# Nanobody mutations against a HicB family antitoxin

Target, a type II toxin-antitoxin system HicB family antitoxin from Bacillota: MKDNYTYPVIFDYSEPPYTQILFPDFGFRRTEAAHDEDPVMMAQEWLALTIGAYEDEGIQLPAPGTDIHLNQDQKLVFINIWMPYHRSKEKVIYTKKTLTIPQWLDILAKESNINFSETLTEALKEKLHIKS

Starting nanobody (VHH): QVQLQESGGGLVQPGGSLRLSCTASESIRIIQRMGWYRQISGKERELVARIGTRSKSTDYSDSVKGRFTITRDNTKNTVYLQMNSLKRGDTAVYYCNAFAFIRIDFGDIWGQGTQVTVSS

Predicted complex (target, then binder):
């Protein structure tokens, strides 16, 4: 079980406004991205779910292919997957963090009944550009 | 176990309206898009309308543009097809579809179909 995977993915632009996303090492299975969706994020989601399922079932993952033939309107994009992030999202596992903040801020936050864990989680998602 | 629960079909006069609904089971992990296909007797199943789960994008066949509207309630994994100005040519079995991750693969999930009949 590895933490990093990189697979070649084909982005096919022949059917606008949709980008078709094909996975050569997975039998040319596919998904698509609408015009307001990021095809890189869609490919990452597809790969992360598929890799996770293969790991859970004990199925050996294919090696990334070479010599990929591209048709007109196709581009090859290499997609990296960091699996520890995706595995943690499948089972929401909370971790405890001990932090230090200025006392004046702690006093004000407590008087305002601010949930520190929730606030930190939202701030981290924003810094990491995570939507969910 | 029913993965897609459809409702709303029936008999209607030309010019009338129907509203179809389809709810995806909570057991479906990730749904990328949902929509409606139809099978007119003697023809292959064809797209009617589809909508993304995170995208505002909708896609309609040319034969229904301006008459049918697809909407989605993400809080309930439900899509609706409002069918207005129905024509005899809209008579078909309408199938809910979801493109979703189930166990080890993304794939199309199909409802059992609901009959829509437009006749005078």
């Amino acid at each position: 079980m590895k933490d990093n995977y990189t697979y070649p993915v084909i982005f096919d632009y022949s059917e606008p406004p949709y980008t078709q996303i094909l996975f050569p090492d997975f039998g040319f299975r596919r998904t698509e991205a609408a015009h307001d969706e990021d095809p890189v994020m869609m490919a990452q989601e597809w790969l992360a779910l598929t890799i996770g399922a293969y790991e859970d079932e004990g199925i050996q993952l294919p090696a990334p292919g070479t010599d990929i033939h591209l048709n007109q309107d196709q581009k090859l994009v290499f997609i990296n997957i960091w699996m520890p992030y995706h595995r943690s999202k499948e089972k929401v596992i909370y971790t405890k963090k001990t932090l230090t903040i200025p006392q004046w801020l702690d006093i004000l936050a407590k008087e305002s009944n601010i949930n520190f864990s929730e606030t930190l989680t939202e701030a981290l998602k924003e810094k990491l550009h995570i939507k969910s | 176990q029913v993965q897609l629960q459809e409702s709303g079909g029936g008999l209607v006069q030309p010019g009338g309206s129907l509203r179809l609904s389809c709810t995806a089971s909570e057991s479906i992990r990730i749904i990328q898009r949902m929509g409606w296909y139809r099978q007119i007797s003697g023809k292959e199943r064809e797209l009617v309308a589809r909508i993304g789960t995170r995208s505002k994008s909708t896609d309609y066949s040319d034969s229904v543009k301006g008459r049918f509207t697809i909407t989605r309630d993400n809080t309930k994994n439900t899509v609706y097809l409002q069918m207005n100005s129905l024509k005899r040519g809209d008579t078909a079995v309408y199938y809910c579809n979801a493109f979703a991750f189930i166990r080890i693969d993304f794939g199309d999930i199909w409802g059992q179909g609901t009959q829509v009949t437009v006749s005078s």

The site had an acidic side, with target E32, D36, E37 and E45, and a largely hydrophobic helical face, with target W46, L49, T50 and A53. The nanobody's CDR1 and CDR2 met the acidic side with arginines and polar residues, while CDR3 laid F101, I104 and F106 against the helix.

Numbering is sequential along each chain and follows no antibody scheme. All structures and outcomes here were computed, and none was tested experimentally. Each mutant was built on the template, meaning the best design up to that point.

## I104V/F106L

Relative to the starting template, I104V/F106L greatly weakened the predicted association. Binder I104 had rested on target A53 and E57, and binder F106 on target W46 and L49. The mutant could not be placed reliably, so its contacts were unknown. Two smaller side chains may have covered the helix too poorly, though their effects could not be separated.

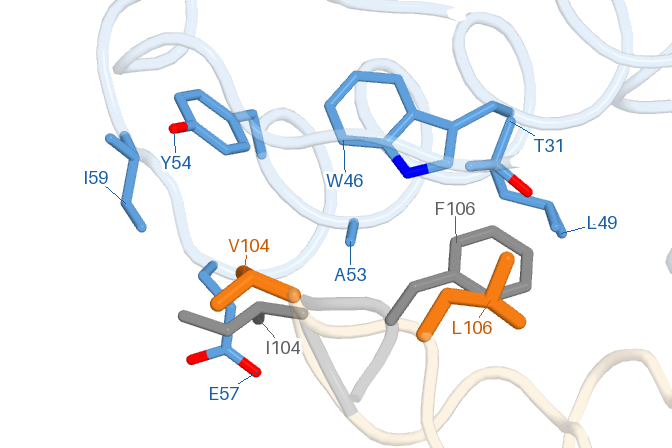
I104V/F106L near target W46, L49, A53 and E57, with old side chains in gray, new ones in orange and target residues in blue. These views use one predicted model apiece and draw its polar contacts as dashes; some don't hold up in repeat predictions, and the text doesn't count them.

## I30R/G52R

I30R/G52R was of interest because it improved predicted binding. In CDR1, R30 kept the isoleucine's contact with target L49 and added packing and a salt bridge with target E45. In CDR2, G52 had had no lasting partner, whereas R52 lay against target Y18, E32 and A34, hydrogen-bonded to the E32 backbone and formed salt bridges with E32 and E37.

Binder R50 lost its bridge to target E32, and binder I104 its contact with target E57. The added positive charges probably suited the acidic surface well enough to outweigh these losses. This mutant became the template.

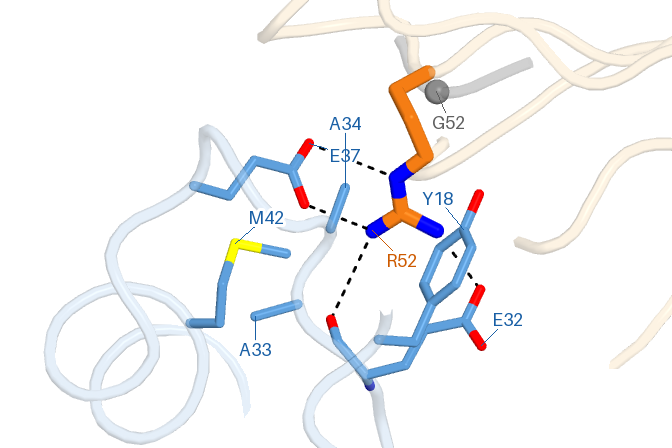
G52R with target Y18, E32, A34 and E37.

## R30P/F99Y

With R30P/F99Y, the template was roughly matched as a predicted binder, and it was retained. Binder P30 still touched target E45 and L49 but could form no salt bridge. Binder F99 had only grazed target R30 and T31, and the tyrosine found no regular partner. CDR2 gained contacts with target H35 and D36, so the lost bridge was perhaps dispensable or offset there.

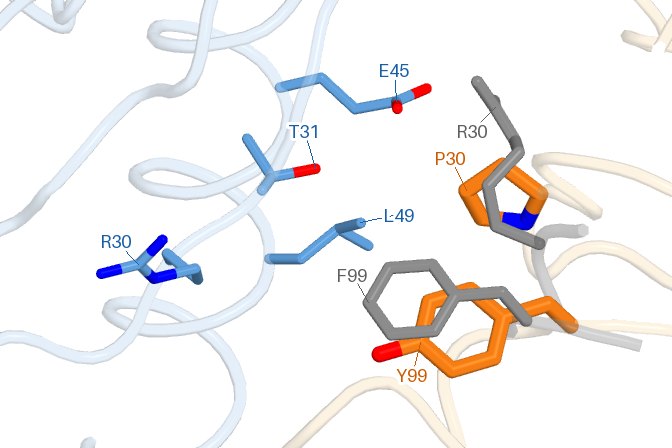
R30P/F99Y with target R30, T31, E45 and L49.

## R30F/D59Q

Compared with the template, R30F/D59Q weakened the modelled association and was dropped. Binder F30 kept the contact with target L49 but lost both the packing and the salt bridge with target E45. Binder Q59 still hydrogen-bonded to target Y18, without resting against it as the aspartate had. Either loss could have contributed.

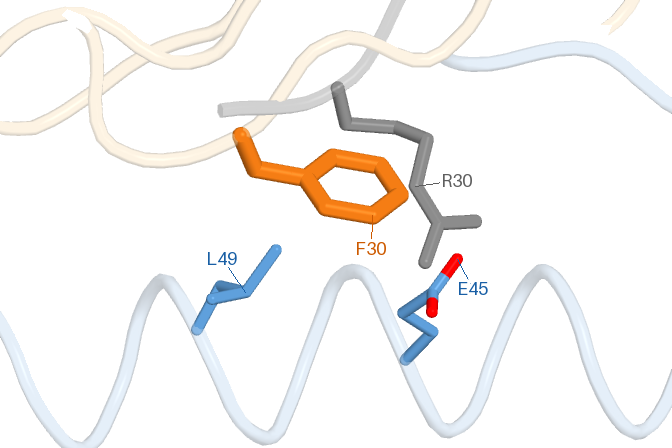
R30F with target E45 and L49.

## R29L/D59K

R29L/D59K was notable because it severely impaired predicted binding. Binder L29 gave up the arginine's salt bridge to target E90. Binder K59 stayed against target Y18 but traded the hydrogen bond there for a bridge to target E32.

The pose shifted, moving binder R30 from target E45 toward target G52, A53 and D56, and parting binder Q32 from target M42. The new charge pair may have come at the expense of the wider fit. The template was unchanged.

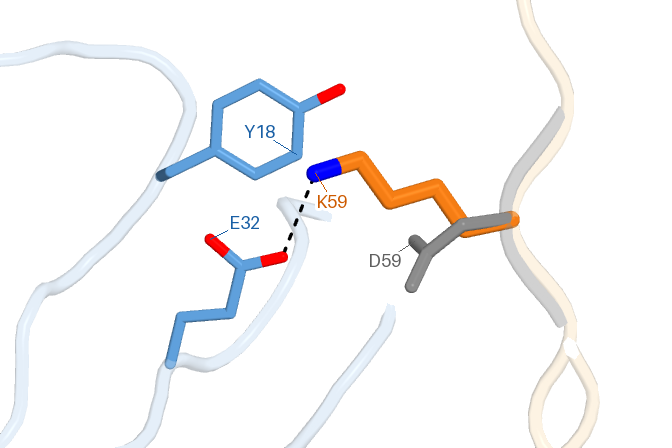
D59K with target Y18 and E32, the old binder laid onto the new pose.

## R50K/R103G

The R50K/R103G mutant was predicted to bind about as well as the template and was not adopted. Binder R50 had only brushed target Y18, and the lysine settled against it. Binder position 103 had marginal contact with target A53 as either arginine or glycine. Neither arginine appeared to contribute much in this template.

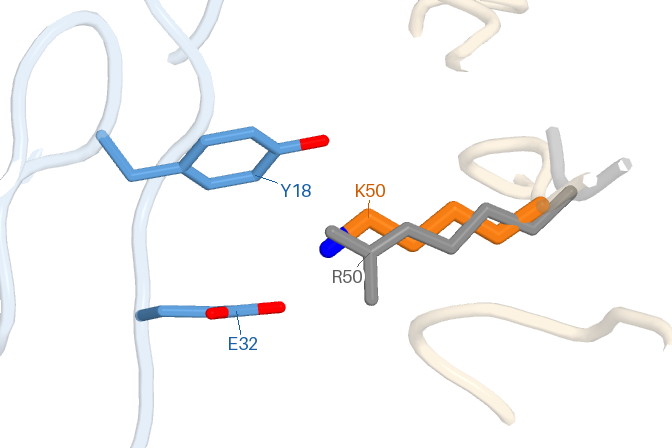
R50K with target Y18 and E32.

## F99Y/F101W

Relative to the template, F99Y/F101W left the computed association about the same and was not kept. Binder Y99 again lacked the phenylalanine's faint contacts. Binder W101 covered target L49 and T50 as F101 had, but no longer target A53, while CDR2 gained contacts with target D36. The larger rings apparently found no useful extra surface.

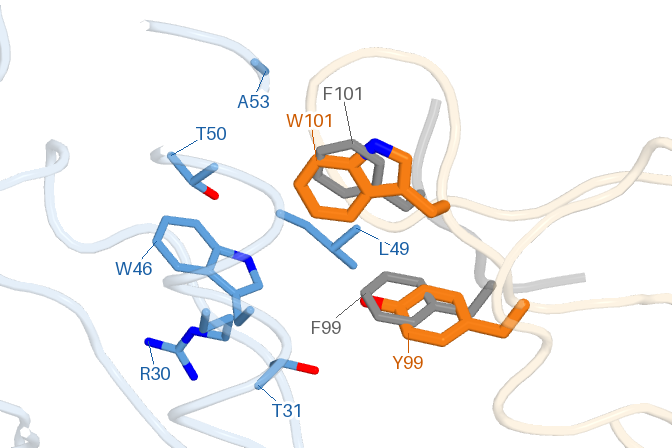
F99Y/F101W with target T31, L49, T50 and A53.

## R52Y/S57H

R52Y/S57H was of interest because it sharply reduced predicted binding. Binder Y52 still lay against target Y18 and E32 and hydrogen-bonded to the latter, but the salt bridges to target E32 and E37 were gone. Binder H57 exchanged the serine's hydrogen bond to target D36 for contacts with target Y18 and H35. Aromatic packing seemed a poor substitute for pairing with the acids, and the template stayed.

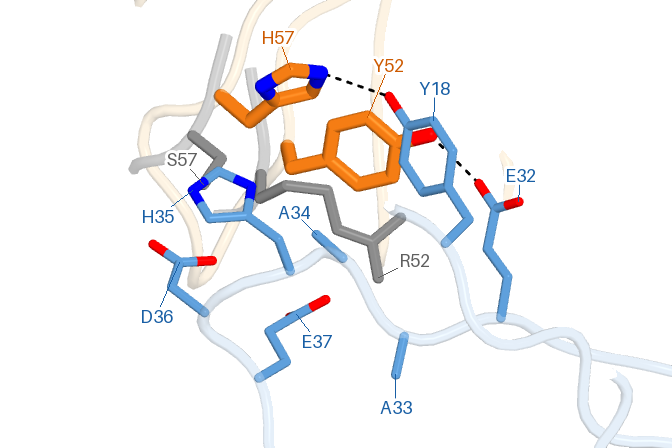
R52Y/S57H with target Y18, E32, H35, D36 and E37.

## S57N/F106N

Against S57N/F106N, the template remained by far the better predicted binder. Binder N57 preserved the hydrogen bond to target D36. Binder N106 still touched target W46 and gained a hydrogen bond to target R29, but lost target L49, while binder D105 stopped packing against target R29. Putting a small polar group on the hydrophobic face was the likelier cause, although neither mutation was tried alone.

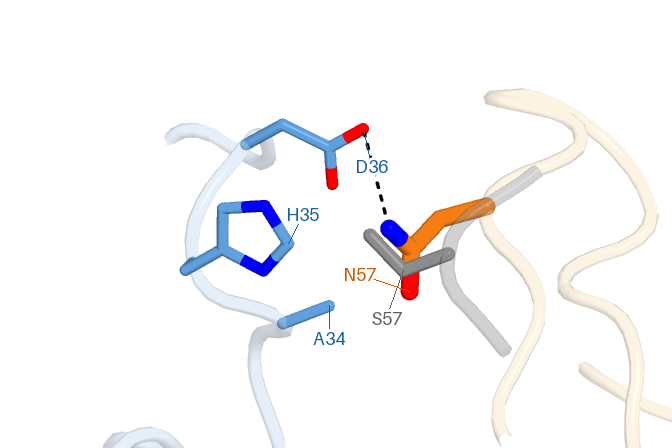
S57N with target A34, H35 and D36.

## Q32H/D105W

Compared with the template, Q32H/D105W greatly weakened the predicted association and was discarded. Binder H32 stayed against target M42 but hydrogen-bonded to target E45 instead of T31. Binder W105 lay against target R29 without the aspartate's salt bridge, and binder S55 lost its bond to target D36. Contacts gained by binder R50 and I104 apparently could not replace these polar links.

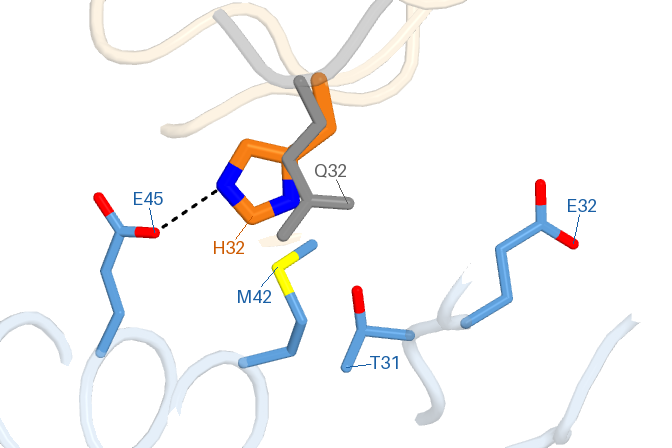
Q32H with target T31, E32, M42 and E45.

## R50L/S55L

R50L/S55L was notable because it severely impaired modelled binding. No dependable pose emerged, and the template was kept. Binder R50 had hardly reached target Y18, but binder S55 had hydrogen-bonded to target D36 and E37. A leucine side chain cannot make those bonds and may have crowded the acidic loop. The mutant also carried one less positive charge.

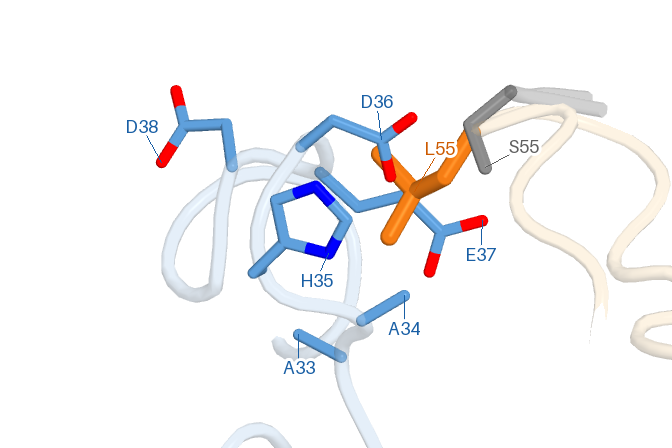
S55L with target D36, E37 and D38, the mutant laid onto the earlier design's pose.

## R30K/F99N

With R30K/F99N, the template was about equalled in predicted binding and stayed in place. Binder K30 remained on target L49 but bridged to target E90 instead of E45. Binder N99 made no lasting contact, where the phenylalanine had made little. Together with the F99Y mutants, this suggested that position 99 mattered little to the interface.

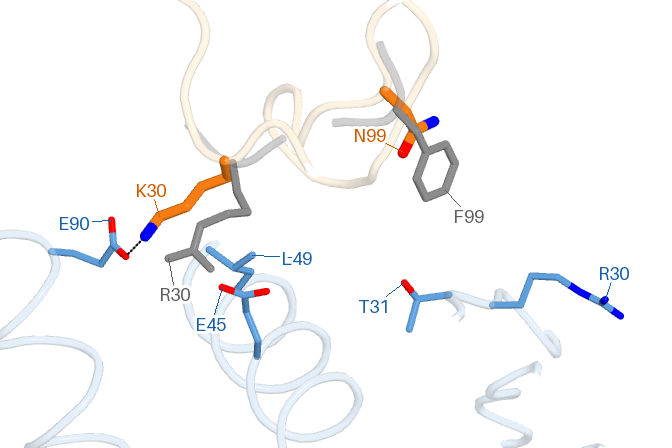
R30K/F99N with target T31, E45, L49 and E90.

## Q32N/R52S

Relative to the template, Q32N/R52S weakened the computed association and was set aside. Binder Q32 had hydrogen-bonded to target T31 and leaned on target M42, and the shorter asparagine only skimmed them. Binder S52 hydrogen-bonded to target E37 but lost the arginine's packing and salt bridges. Both positions probably needed more reach, and position 52 its charge too.

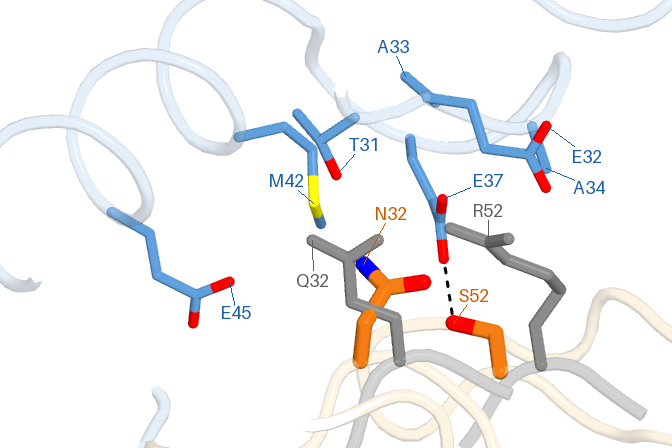
Q32N/R52S with target T31, E32, E37 and M42.

## S57L/F101Y

Against S57L/F101Y, the template remained the better predicted binder. Binder L57 lay against target Y18, A34 and H35 but lost the hydrogen bond to target D36, and binder S55 lost its bond to target E37. Binder Y101 stayed on target L49 and bonded to its backbone, giving up the phenylalanine's packing against target T50 and A53. Either set of losses could have explained the result.

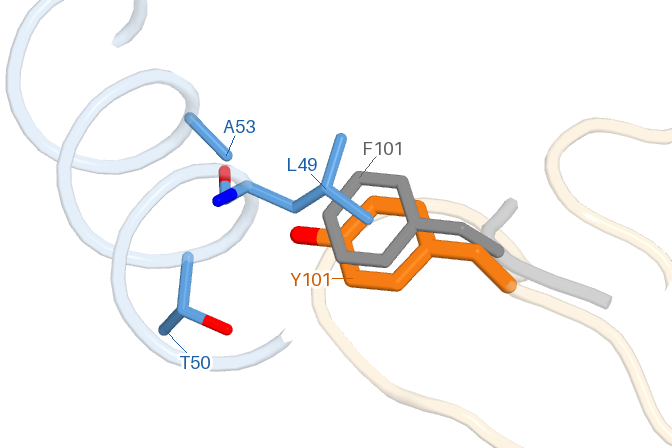
F101Y with target L49, T50 and A53.

## R33K/I104L

With R33K/I104L, the template was outperformed in predicted binding. Binder K33 preserved the salt bridge to target E32. Binder L104 kept the backbone hydrogen bond to target R29 and the contact with target A53, and also reached target Y54 and I59. Binder K56 and S57 gained backbone hydrogen bonds with target D36, although binder R52 lost some packing.

Leucine branches farther from the backbone than isoleucine, which may have suited this hydrophobic patch, but its share of the gain was not isolated. Both mutations entered the template.

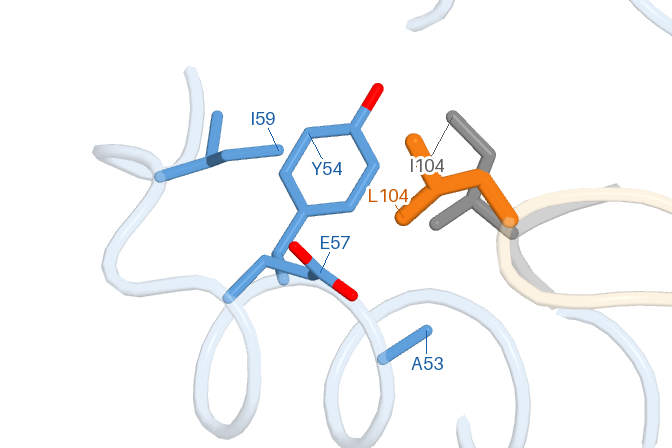
I104L with target A53, Y54, E57 and I59.

## R29G/F101Y

Relative to the updated template, R29G/F101Y strengthened the predicted association. Binder G29 lost the salt bridge to target E90. Binder Y101 kept target L49 and exchanged contact with target A53 for hydrogen bonds to the side chain and backbone of target T50. Binder R52 regained its packing against target E32 and A34, and binder S57 bonded to target H35.

The same tyrosine had bonded differently in S57L/F101Y, so its value probably depended on the accompanying mutations. The contacts did not explain any benefit from the glycine. This mutant became the template.

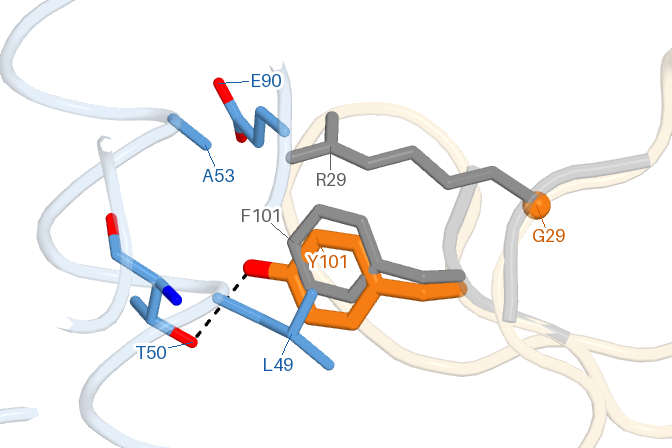
R29G/F101Y with target L49, T50, A53 and E90.

## S55V/D105N

S55V/D105N was of interest because it greatly impaired predicted binding. The mutant had no trustworthy placement and was not kept. Valine removed the hydroxyl from binder S55, which had bonded to target D36 and E37. Asparagine neutralized binder D105, which had lain against target R29 and W46 and hydrogen-bonded to the latter. Either change may have removed an important polar anchor.

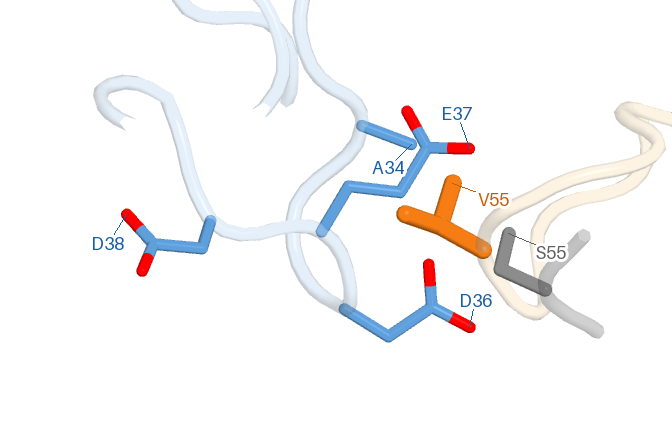
S55V with target D36, E37 and D38, the mutant laid onto the earlier design's pose.

## R29G/I30R/R33K/G52R/F101Y/I104L

The best design carried these six mutations. It was predicted to bind far better than the starting nanobody, and its interface was modelled with confidence.

Final sequence: QVQLQESGGGLVQPGGSLRLSCTASESIGRIQKMGWYRQISGKERELVARIRTRSKSTDYSDSVKGRFTITRDNTKNTVYLQMNSLKRGDTAVYYCNAFAYIRLDFGDIWGQGTQVTVSS

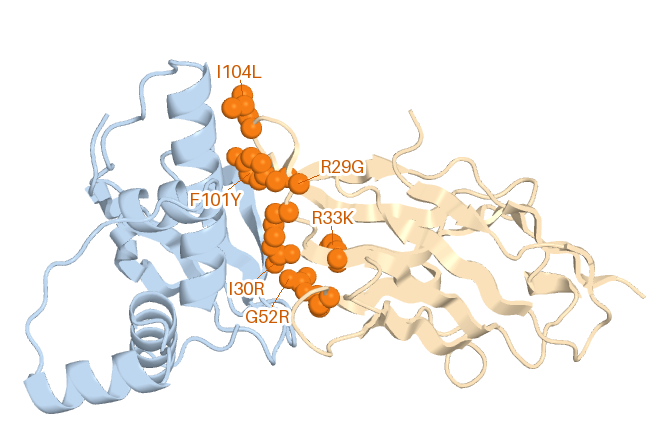
The whole final complex, with the target in pale blue, the binder in pale orange and side chains that differ from the start as orange spheres.

## What the target wanted from a binder

On the acidic side, the predictions favored long cationic side chains and small hydrogen-bond donors. Binder R52 spanned target E32 and E37, binder K33 paired with target E32, and binder R30 and R54 paired with target E45, although mutants with proline or lysine at position 30 held level. Binder S55 and S57 bonded to the target's H35 to E37 loop. Glutamine at binder position 32 reached target T31 and M42, and aspartate at 59 held target Y18.

On the helical face, they favored substantial hydrophobic side chains: binder L104 against target A53, Y54 and I59, binder F106 against target W46 and L49, and an aromatic ring at binder position 101 on target L49. Binder D105 supplied a negative charge beside target R29.

The predictions disfavored mutants that put hydrophobic residues at binder position 55, removed the charge at 52 or 105, shrank F106, or replaced Q32, S57 or D59. Because mutations came in pairs, each of these preferences was an inference from combined changes.